# Reshaping an antibody interface on a VOC domain protein

The target is a VOC domain-containing protein, represented by a sequence that may be just one of its domains. The site under study combines an acidic loop, neighbouring strands that carry aromatic side chains, and part of a helix.

Target sequence: MKTRCFDHIDLRVKNMEVARTFYAKFLPQLGFVHEKLGDDFHTFYSAGGDKPSEFFGFTQDRHHRPNGTRIAFWADTRDEVDRIAKLVRDAGGKTLEGPEVCADYSPGYYAFFFEDPDGNKLEICCRESPIIAKRTNFGEEFGNE

The binder is an antibody Fv, with VH and VL each numbered sequentially.

Starting design: VH: EVQLVESGGGLIQPGGSLRLSCVVSGFTVSSYRMSWIRQAPGKGLEWVSVIRVFGETDYADSVKGRFTISRDSSQNTLYLQMNSLRAEDTAVYYCARTARSFDAWGQGTLVTVSS VL: DIQMTQSPSPLSASVGDRVTITCQASQDVYYDLNWYQQKPGKAPKLLIHDANKLQAGVPSRFSGSGSGTDFTFTISSLQPEDIATYYCQQQYAMPLTFGGGTKVEIK

This is the structural model for those sequences.
């Protein structure tokens, strides 16, 4: 099963150099291995000929105020979540939670939550196979679990 | 040194209310998930509630709608507001710092609900 | 809810004995399983997290193993100060649940 991927994120940051320094510590480890510098817009993207793939970019806004929006990156394994979490902690990420199981979201949901220097909310998560399909099959009576 | 100190327990009649407090030191209460766990006399441990770093809360089914977890970062204190108390809520109530486990505990405060 | 079943309970052993406590989960909890020690009149204390990882400051005679549904807690050489009740606890799914406890006594 596949969804259409997001084409890009254009995140507001108060200071471009501070943001670039922070995100450079871990975005390449998530596949955004190239950077394109710009005066008021900076991007991290994957390799791809003359056209960029999906990208994670920043627009400077000195008056930026973050809100409740959270951007979550996924990881294949809990070890990847742990590795990225260490990079974020070493980079000075704020408001840290985890890495740990967030059972209140779903069984085995493993995640690390953090804020960038400007308070933008971020996450990296690894989801185990959910237990949700164990209840019933189509055509079976509910409540037999 | 990490320390958690509960208070506010006591004897209360069924249907009554109590607010438990947990004053923490050695860390900031809002920088970790915080939980309440209880232990009825002579019985095992039961998780009651959690508040996450970003403020989300969850509760055991047996206390949902009656108990409210909260915190005050300026006083470095975790709270449990307990309403509509029942005899089966009688227990020692512990606050605990929560991460991959309950890695730091207070000494508990006893709540007795009886007529 | 995920039920956690501990055995044996209670348990008597001599100083120096190897003590083994088992914990069985009613559903797969991967390795999201913790062990606590509770001495009479005291709060629980974390010993082992994530099935087999020793908490800082905990003596190396304590260990844990297992994954999925079957877990084992071991004291390699029982000491007098190890008289306590030991609890397993799963961190995998809500509600977070504990085993019934295993009281360890010196004989």
């Amino acid at each position: 099963m596949k969804t259409r991927c997001f084409d890009h994120i254009d995140l507001r940051v108060k200071n471009m150099e501070v943001a670039r320094t922070f995100y450079a510590k871990f975005l390449p480890q998530l596949g955004f291995v190239h950077e394109k510098l710009g005066d008021d817009f900076h991007t991290f993207y994957s390799a791809g000929g003359d056209k960029p793939s999906e990208f994670f970019g920043f627009t400077q806004d000195r008056h930026h105020r973050p809100n409740g929006t959270r951007i979550a990156f996924w990881a294949d394994t809990r070890d990847e979540v742990d590795r990225i979490a260490k990079l974020v902690r070493d980079a000075g990420g704020k408001t840290l939670e985890g890495p740990e199981v967030c059972a209140d979201y779903s069984p085995g949901y493993y995640a690390f939550f953090f804020e960038d220097p400007d308070g933008n909310k971020l996450e990296i998560c690894c989801r185990e196979s959910p237990i949700i399909a164990k209840r019933t099959n189509f055509g079976e009576e509910f409540g037999n679990e | 040194e990490v320390q958690l100190v509960e208070s506010g327990g006591g004897l209360i009649q069924p249907g009554g209310s109590l607010r438990l407090s947990c004053v923490v030191s050695g860390f900031t209460v809002s920088s970790y998930r915080m939980s309440w766990i209880r232990q009825a006399p002579g019985k095992g441990l039961e998780w009651v509630s959690v508040i996450r770093v970003f403020g989300e809360t969850d509760y055991a089914d047996s206390v949902k709608g009656r108990f409210t977890i909260s915190r005050d970062s300026s006083q470095n204190t975790l709270y449990l507001q307990m309403n509509s108390l029942r005899a089966e809520d009688t227990a020692v109530y512990y606050c605990a710092r929560t991460a991959r486990s309950f890695d730091a505990w207070g000494q508990g405060t006893l709540v007795t609900v009886s007529s | 809810d995920i039920q956690m079943t501990q055995s044996p309970s209670p348990l008597s052993a001599s100083v120096g004995d190897r003590v083994t406590i088992t914990c069985q989960a009613s559903q797969d909890v991967y390795y999201d399983l913790n062990w606590y020690q509770q001495k009479p009149g005291k709060a629980p204390k974390l010993l082992i997290h994530d099935a087999n990882k020793l908490q800082a400051g905990v003596p190396s005679r304590f260990s844990g193993s297992g994954s999925g549904t079957d877990f084992t807690f071991t004291i390699s050489s029982l000491q007098p100060e190890d008289i306590a009740t030991y609890y397993c606890q799963q961190q995998y799914a809500m509600p977070l649940t504990f085993g019934g406890g295993t009281k360890v006594e010196i004989k």

All structures and binding outcomes here are computed rather than measured. Each variant is built on, and compared with, the best design so far, called the baseline.

In the starting model, VH Arg33 and Arg52 face the target's acidic loop around Glu97, Glu100 and Asp104, while VH Phe54 rests against the strands. VH Arg100 and VL Asp32 pair with the target's helix residues Asp82 and Arg78, respectively.

## 1. VL D32E and L96H

The variant with VL D32E and L96H, modelled with the target, appears to be a far weaker binder. In the baseline, VL Asp32 forms a salt bridge with target Arg78, and VL Leu96 grazes target Ala103. The variant has no reliable placement, so its contacts are unknown. Glutamate keeps the charge but is longer, and histidine is more polar than leucine; either could be responsible.

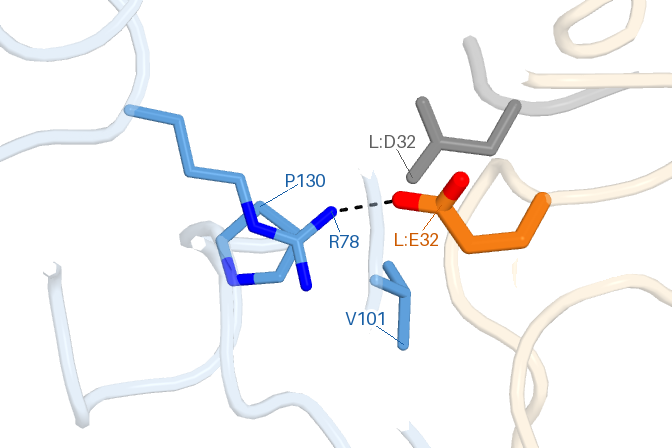
VL D32E is shown near target Arg78, Val101 and Pro130, with the old side chain gray, the new one orange and target residues blue. Throughout, dashed lines are the polar contacts of just the one model drawn; a bond that most other predictions lack is treated as absent in the text.

## 2. VH F54Y

For VH F54Y, predicted binding is much lower. VH Phe54 packs against target Thr95, Phe113, Phe114, Glu115 and Lys121, whereas the tyrosine variant cannot be positioned with confidence. Only a hydroxyl is added, which suggests that this patch lacks the room or a suitable partner for it.

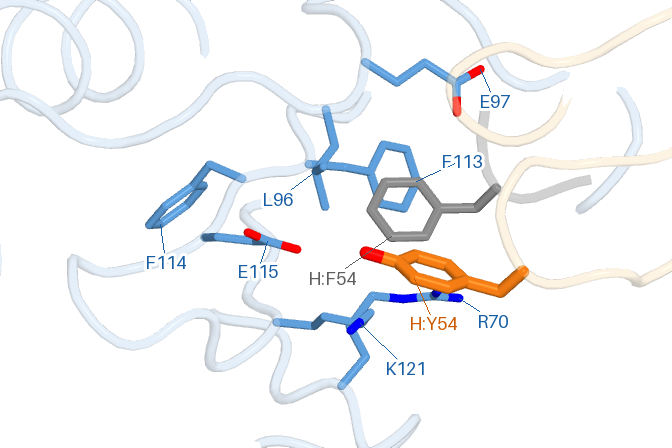
VH F54Y is shown with target Arg70, Glu97, Phe113, Phe114, Glu115 and Lys121.

## 3. VH T98S

VH T98S brings a gain in predicted binding. VH Thr98 only brushes target Glu100, but serine forms a hydrogen bond with it. Losing the methyl group probably frees the hydroxyl to approach the acid. This variant becomes the baseline.

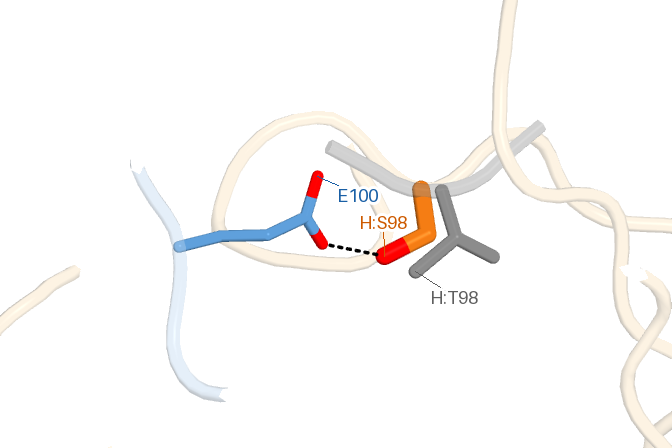
VH T98S is shown beside target Glu100.

## 4. VH R52H

The predicted affinity of the VH R52H variant comes out about even with the baseline. VH Arg52 makes salt bridges with target Glu97 and Asp104. Histidine substitutes hydrogen bonds and still packs on target Glu97 and Tyr105, though no longer on Cys102 or Phe113.

Nearby, VH Arg33 loses its salt bridge to target Glu97, VH Glu56 loses its hydrogen bond to target Tyr105, and VH Asp58 comes close to the like-charged target Asp104. Hydrogen bonding apparently serves about as well as charge at VH 52. The baseline keeps arginine.

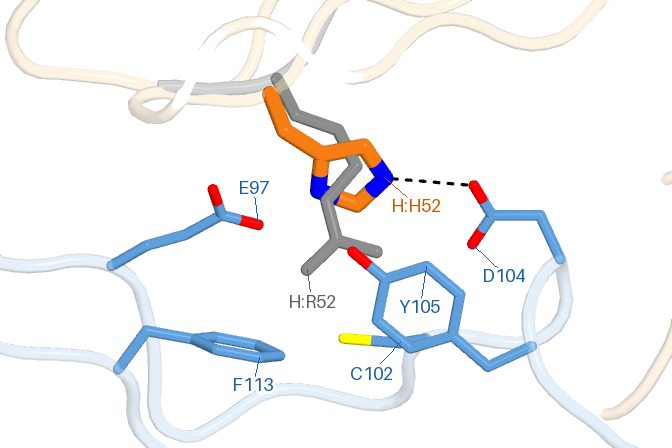
VH R52H is shown with target Glu97, Cys102, Asp104, Tyr105 and Phe113.

## 5. VH F54V and VL Y30W

Modelled in the complex, the variant with VH F54V and VL Y30W seems a weaker binder. Valine gives up the broad packing of VH Phe54 and just reaches target Glu97. VL Tyr30 packs on target Pro130, while tryptophan only skims target Arg78 and Glu128.

The binder shifts, breaking the backbone hydrogen bond from VH Val53 to target Glu97 and bringing VH Glu56 near the like-charged target Asp104. Lost aromatic packing is a plausible cause, although the two replacements cannot be separated.

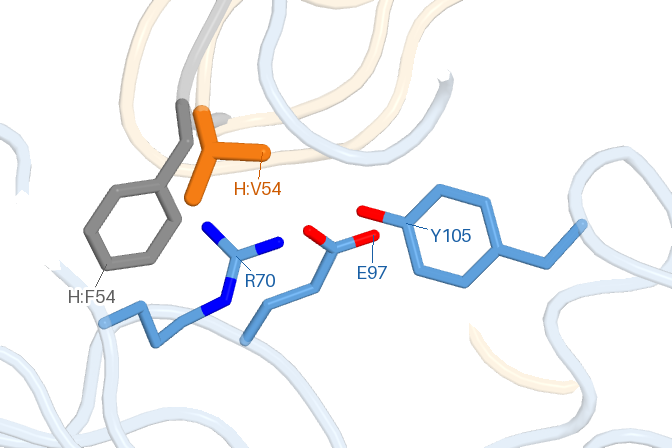
VH F54V is shown with target Arg70, Glu97 and Tyr105, with the old binder laid onto the new pose.

## 6. VL D32A

With VL D32A, expected binding is far lower. Alanine cannot make the salt bridge that VL Asp32 forms with target Arg78, and no dependable pose emerges. Together with variant 1, this suggests that the aspartate helps locate VL against the helix.

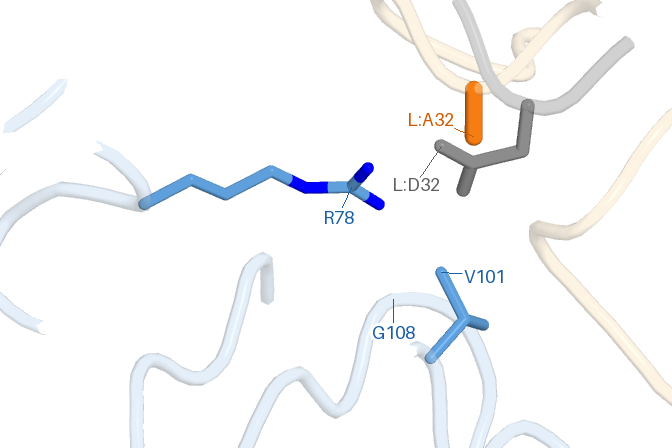
VL D32A is shown near target Arg78, Val101 and Gly108.

## 7. VL L96I

VL L96I is essentially neutral in the prediction. Leucine makes marginal contact with target Ala103, and isoleucine has no consistent target contact. Exchanging similar hydrophobic residues probably costs little where so little is touched. Leucine stays.

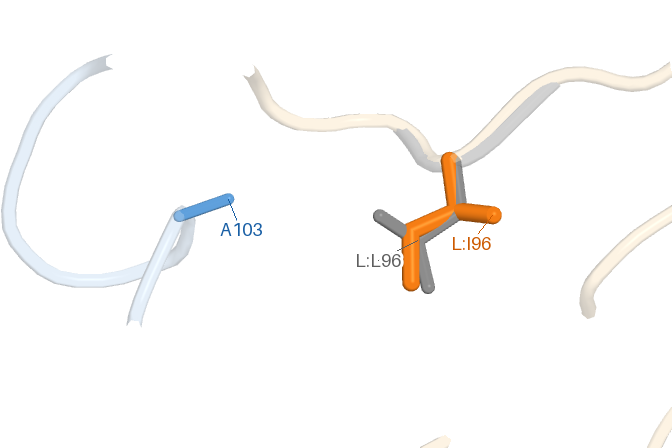
VL L96I is shown near target Ala103.

## 8. VH R33S, VH F54H and VL D28Y

With VH R33S, VH F54H and VL D28Y, computed affinity falls behind the baseline. VH Arg33 forms salt bridges with target Glu97 and Glu100 and a hydrogen bond to the Val101 backbone; serine scarcely reaches the two acids. VH His54 retains packing only on target Thr95 and Phe113. At VL 28, faint contact with target Ile131 and Lys134 gives way to packing on Pro130.

VH Arg52 gains a salt bridge to target Glu100 but leaves Tyr105 and Phe113, and VH Val53 loses its backbone hydrogen bond. The VH replacements are the likelier culprits, since both remove extensive contacts.

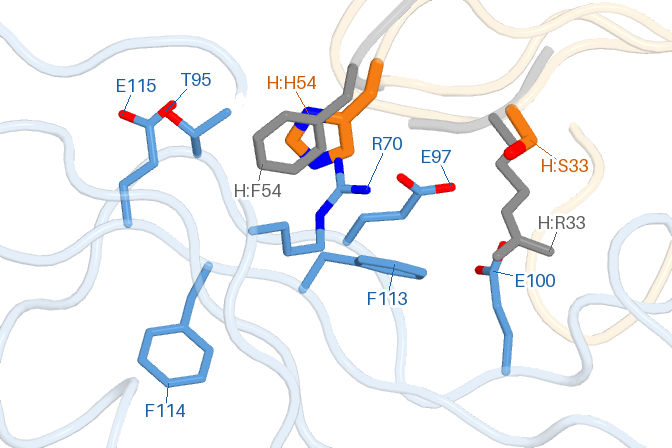
VH F54H and R33S are shown with target Thr95, Glu97, Glu100, Phe113, Phe114 and Glu115.

## 9. VH R100I and VL M94H

The variant carrying VH R100I and VL M94H is modelled as a weaker binder. Isoleucine loses the salt bridge to target Asp82 and the hydrogen bond to target Tyr110, keeping no stable contact. VL His94 packs on target Ala103 and Asp104, as methionine does.

The binder moves, and VH residues 33, 52 and 53 lose contacts with target Glu97. The missing arginine is the more evident explanation, though it is not tested alone.

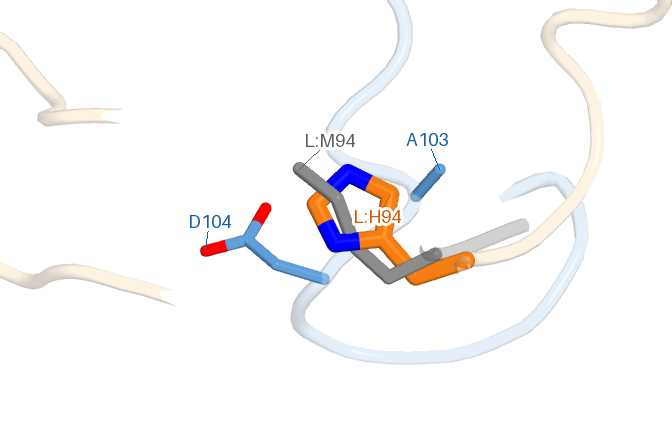
VL M94H is shown with target Ala103 and Asp104.

## 10. VH R52K, VH S98P and VL D28N

For VH R52K, VH S98P and VL D28N together, predicted binding drops sharply, and the model settles on no credible pose. Lysine keeps the charge of VH Arg52 but lacks the flat, hydrogen-bonding group that arginine and histidine offer the acidic loop. Proline removes the hydroxyl bonded to target Glu100 and constrains CDR-H3. VL Asp28 has little contact to lose. No single replacement can be blamed.

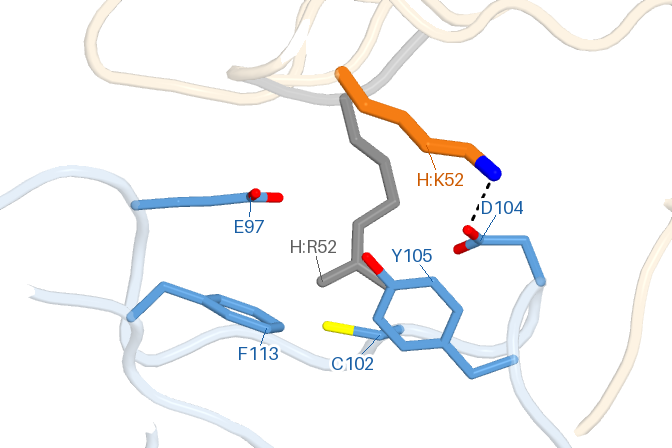
VH R52K is shown with target Glu97, Cys102, Asp104, Tyr105 and Phe113.

## 11. VL D28Y and Y92W

Combining VL D28Y and Y92W yields a predicted gain. VL Trp92, like tyrosine, packs on target Pro107 and Gly108 and makes a backbone-to-backbone hydrogen bond with Gly108. VL Tyr28 has no persistent contact, where aspartate brushes target Ile131 and Lys134. The larger ring at VL 92 may cover the loop better, but the contacts do not explain the improvement. Both replacements enter the baseline.

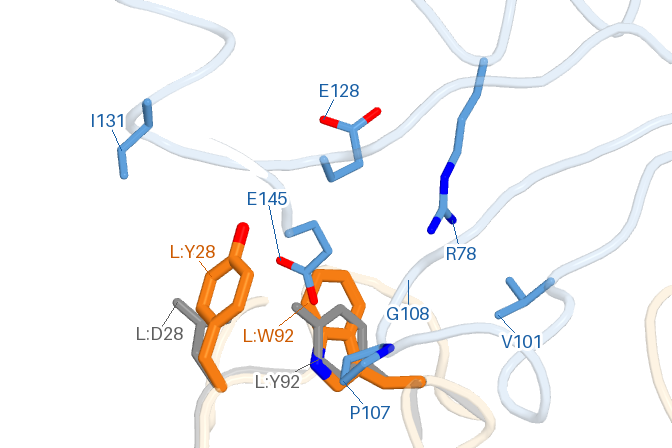
VL Y92W and D28Y are shown with target Arg78, Pro107, Gly108, Glu128 and Ile131.

## 12. VH R52H, VH D58G and VL M94T

The modelled affinity of the variant with VH R52H, VH D58G and VL M94T comes out ahead. VH His52 again trades salt bridges for hydrogen bonds to target Glu97 and Asp104, and packs on these, Cys102 and Tyr105. VH Asp58 lies against target Asp104, which glycine hardly touches. VL Thr94 preserves the packing on target Ala103 and Asp104.

VH Val53 gains packing on target Thr95. Target Arg70 now packs with VH Phe54 and forms a salt bridge with VH Glu56, which loses its packing on target Tyr105.

Because R52H alone is neutral in variant 4, removing Asp58 may help by relieving the repulsion seen there. That remains an inference, since VL also differs. All three replacements are carried forward.

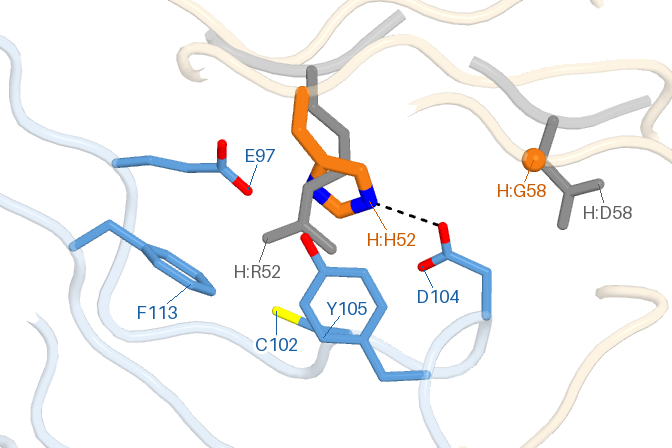
VH R52H and D58G are shown with target Glu97, Cys102, Asp104, Tyr105 and Phe113.

## 13. VH H52R, VL Q91S and VL W92Y

In the modelled complex, the variant with VH H52R, VL Q91S and VL W92Y looks a much weaker binder. VH Arg52 restores the salt bridges to target Glu97 and Asp104, yet packing on Glu97 is lost from both VH 52 and VH 33. VH Val53 loses its backbone hydrogen bond and its packing on target Thr95.

VL Tyr92 lacks the contact with target Glu128 that tryptophan makes in this baseline, and VL Ser91 drops glutamine's light touch on target Glu100. Earlier baselines accommodate both Arg52 and Tyr92, so the loss may reflect Ser91 or the changed surroundings.

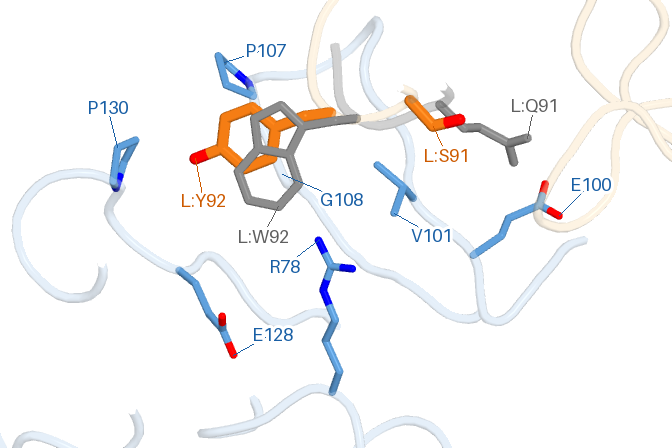
VL W92Y and Q91S are shown with target Glu100, Val101, Pro107, Gly108 and Glu128.

## 14. VH R33I

For VH R33I, computed binding is far lower. Isoleucine packs only on target Glu100, forfeiting arginine's salt bridges to Glu97 and Glu100, its packing on Cys102 and its hydrogen bond to the Val101 backbone. VH His52 also loses hold of target Glu97, and new contacts there from VH Ser31 and Tyr32 do not compensate. This single replacement suggests that the acidic loop needs a long, positive partner at VH 33.

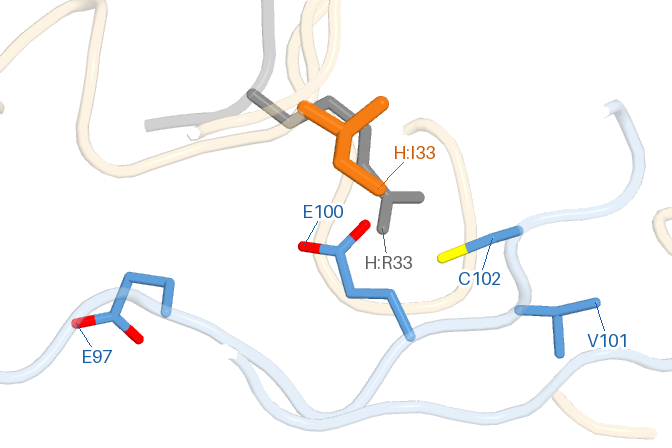
VH R33I is shown with target Glu97, Glu100, Val101 and Cys102.

## The final design

Variant 12 is the best overall, carrying VH R52H, D58G and T98S with VL D28Y, Y92W and M94T. It is predicted to bind far better than the starting design, with moderate confidence in the modelled interface.

Final design: VH: EVQLVESGGGLIQPGGSLRLSCVVSGFTVSSYRMSWIRQAPGKGLEWVSVIHVFGETGYADSVKGRFTISRDSSQNTLYLQMNSLRAEDTAVYYCARSARSFDAWGQGTLVTVSS VL: DIQMTQSPSPLSASVGDRVTITCQASQYVYYDLNWYQQKPGKAPKLLIHDANKLQAGVPSRFSGSGSGTDFTFTISSLQPEDIATYYCQQQWATPLTFGGGTKVEIK

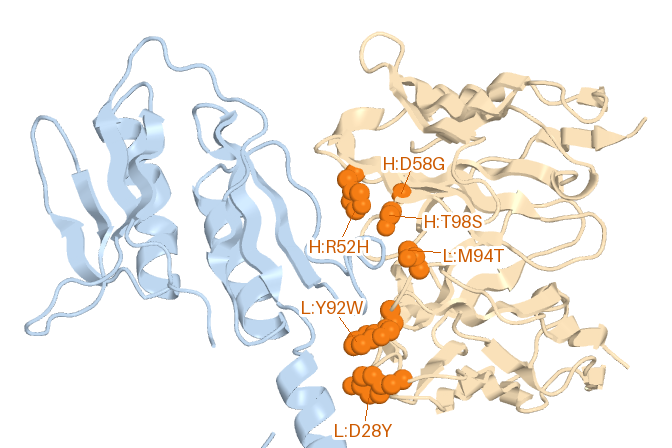
The final complex is shown with the target pale blue, the binder pale orange and side chains that differ from the start as orange spheres.

## What the target asks of a binder

At the acidic loop, the predictions favor arginine at VH 33 for target Glu97 and Glu100, serine at VH 98 for Glu100, and a flat hydrogen-bond donor at VH 52 for Glu97 and Asp104. The best design pairs histidine there with glycine at VH 58, clearing a negative charge from beside target Asp104.

On the strands, they favor phenylalanine at VH 54, with VH Glu56 nearby to meet target Arg70. At the helix, they favor VL Asp32 opposite target Arg78 and, less directly, VH Arg100 opposite target Asp82. An aromatic residue at VL 92, tryptophan in the best design, covers target Pro107 and Gly108.

The models argue against removing these charged anchors, making VH 54 smaller or more polar, and disturbing the backbone hydrogen bond from VH Val53 to target Glu97, which is lost in several of the weaker variants.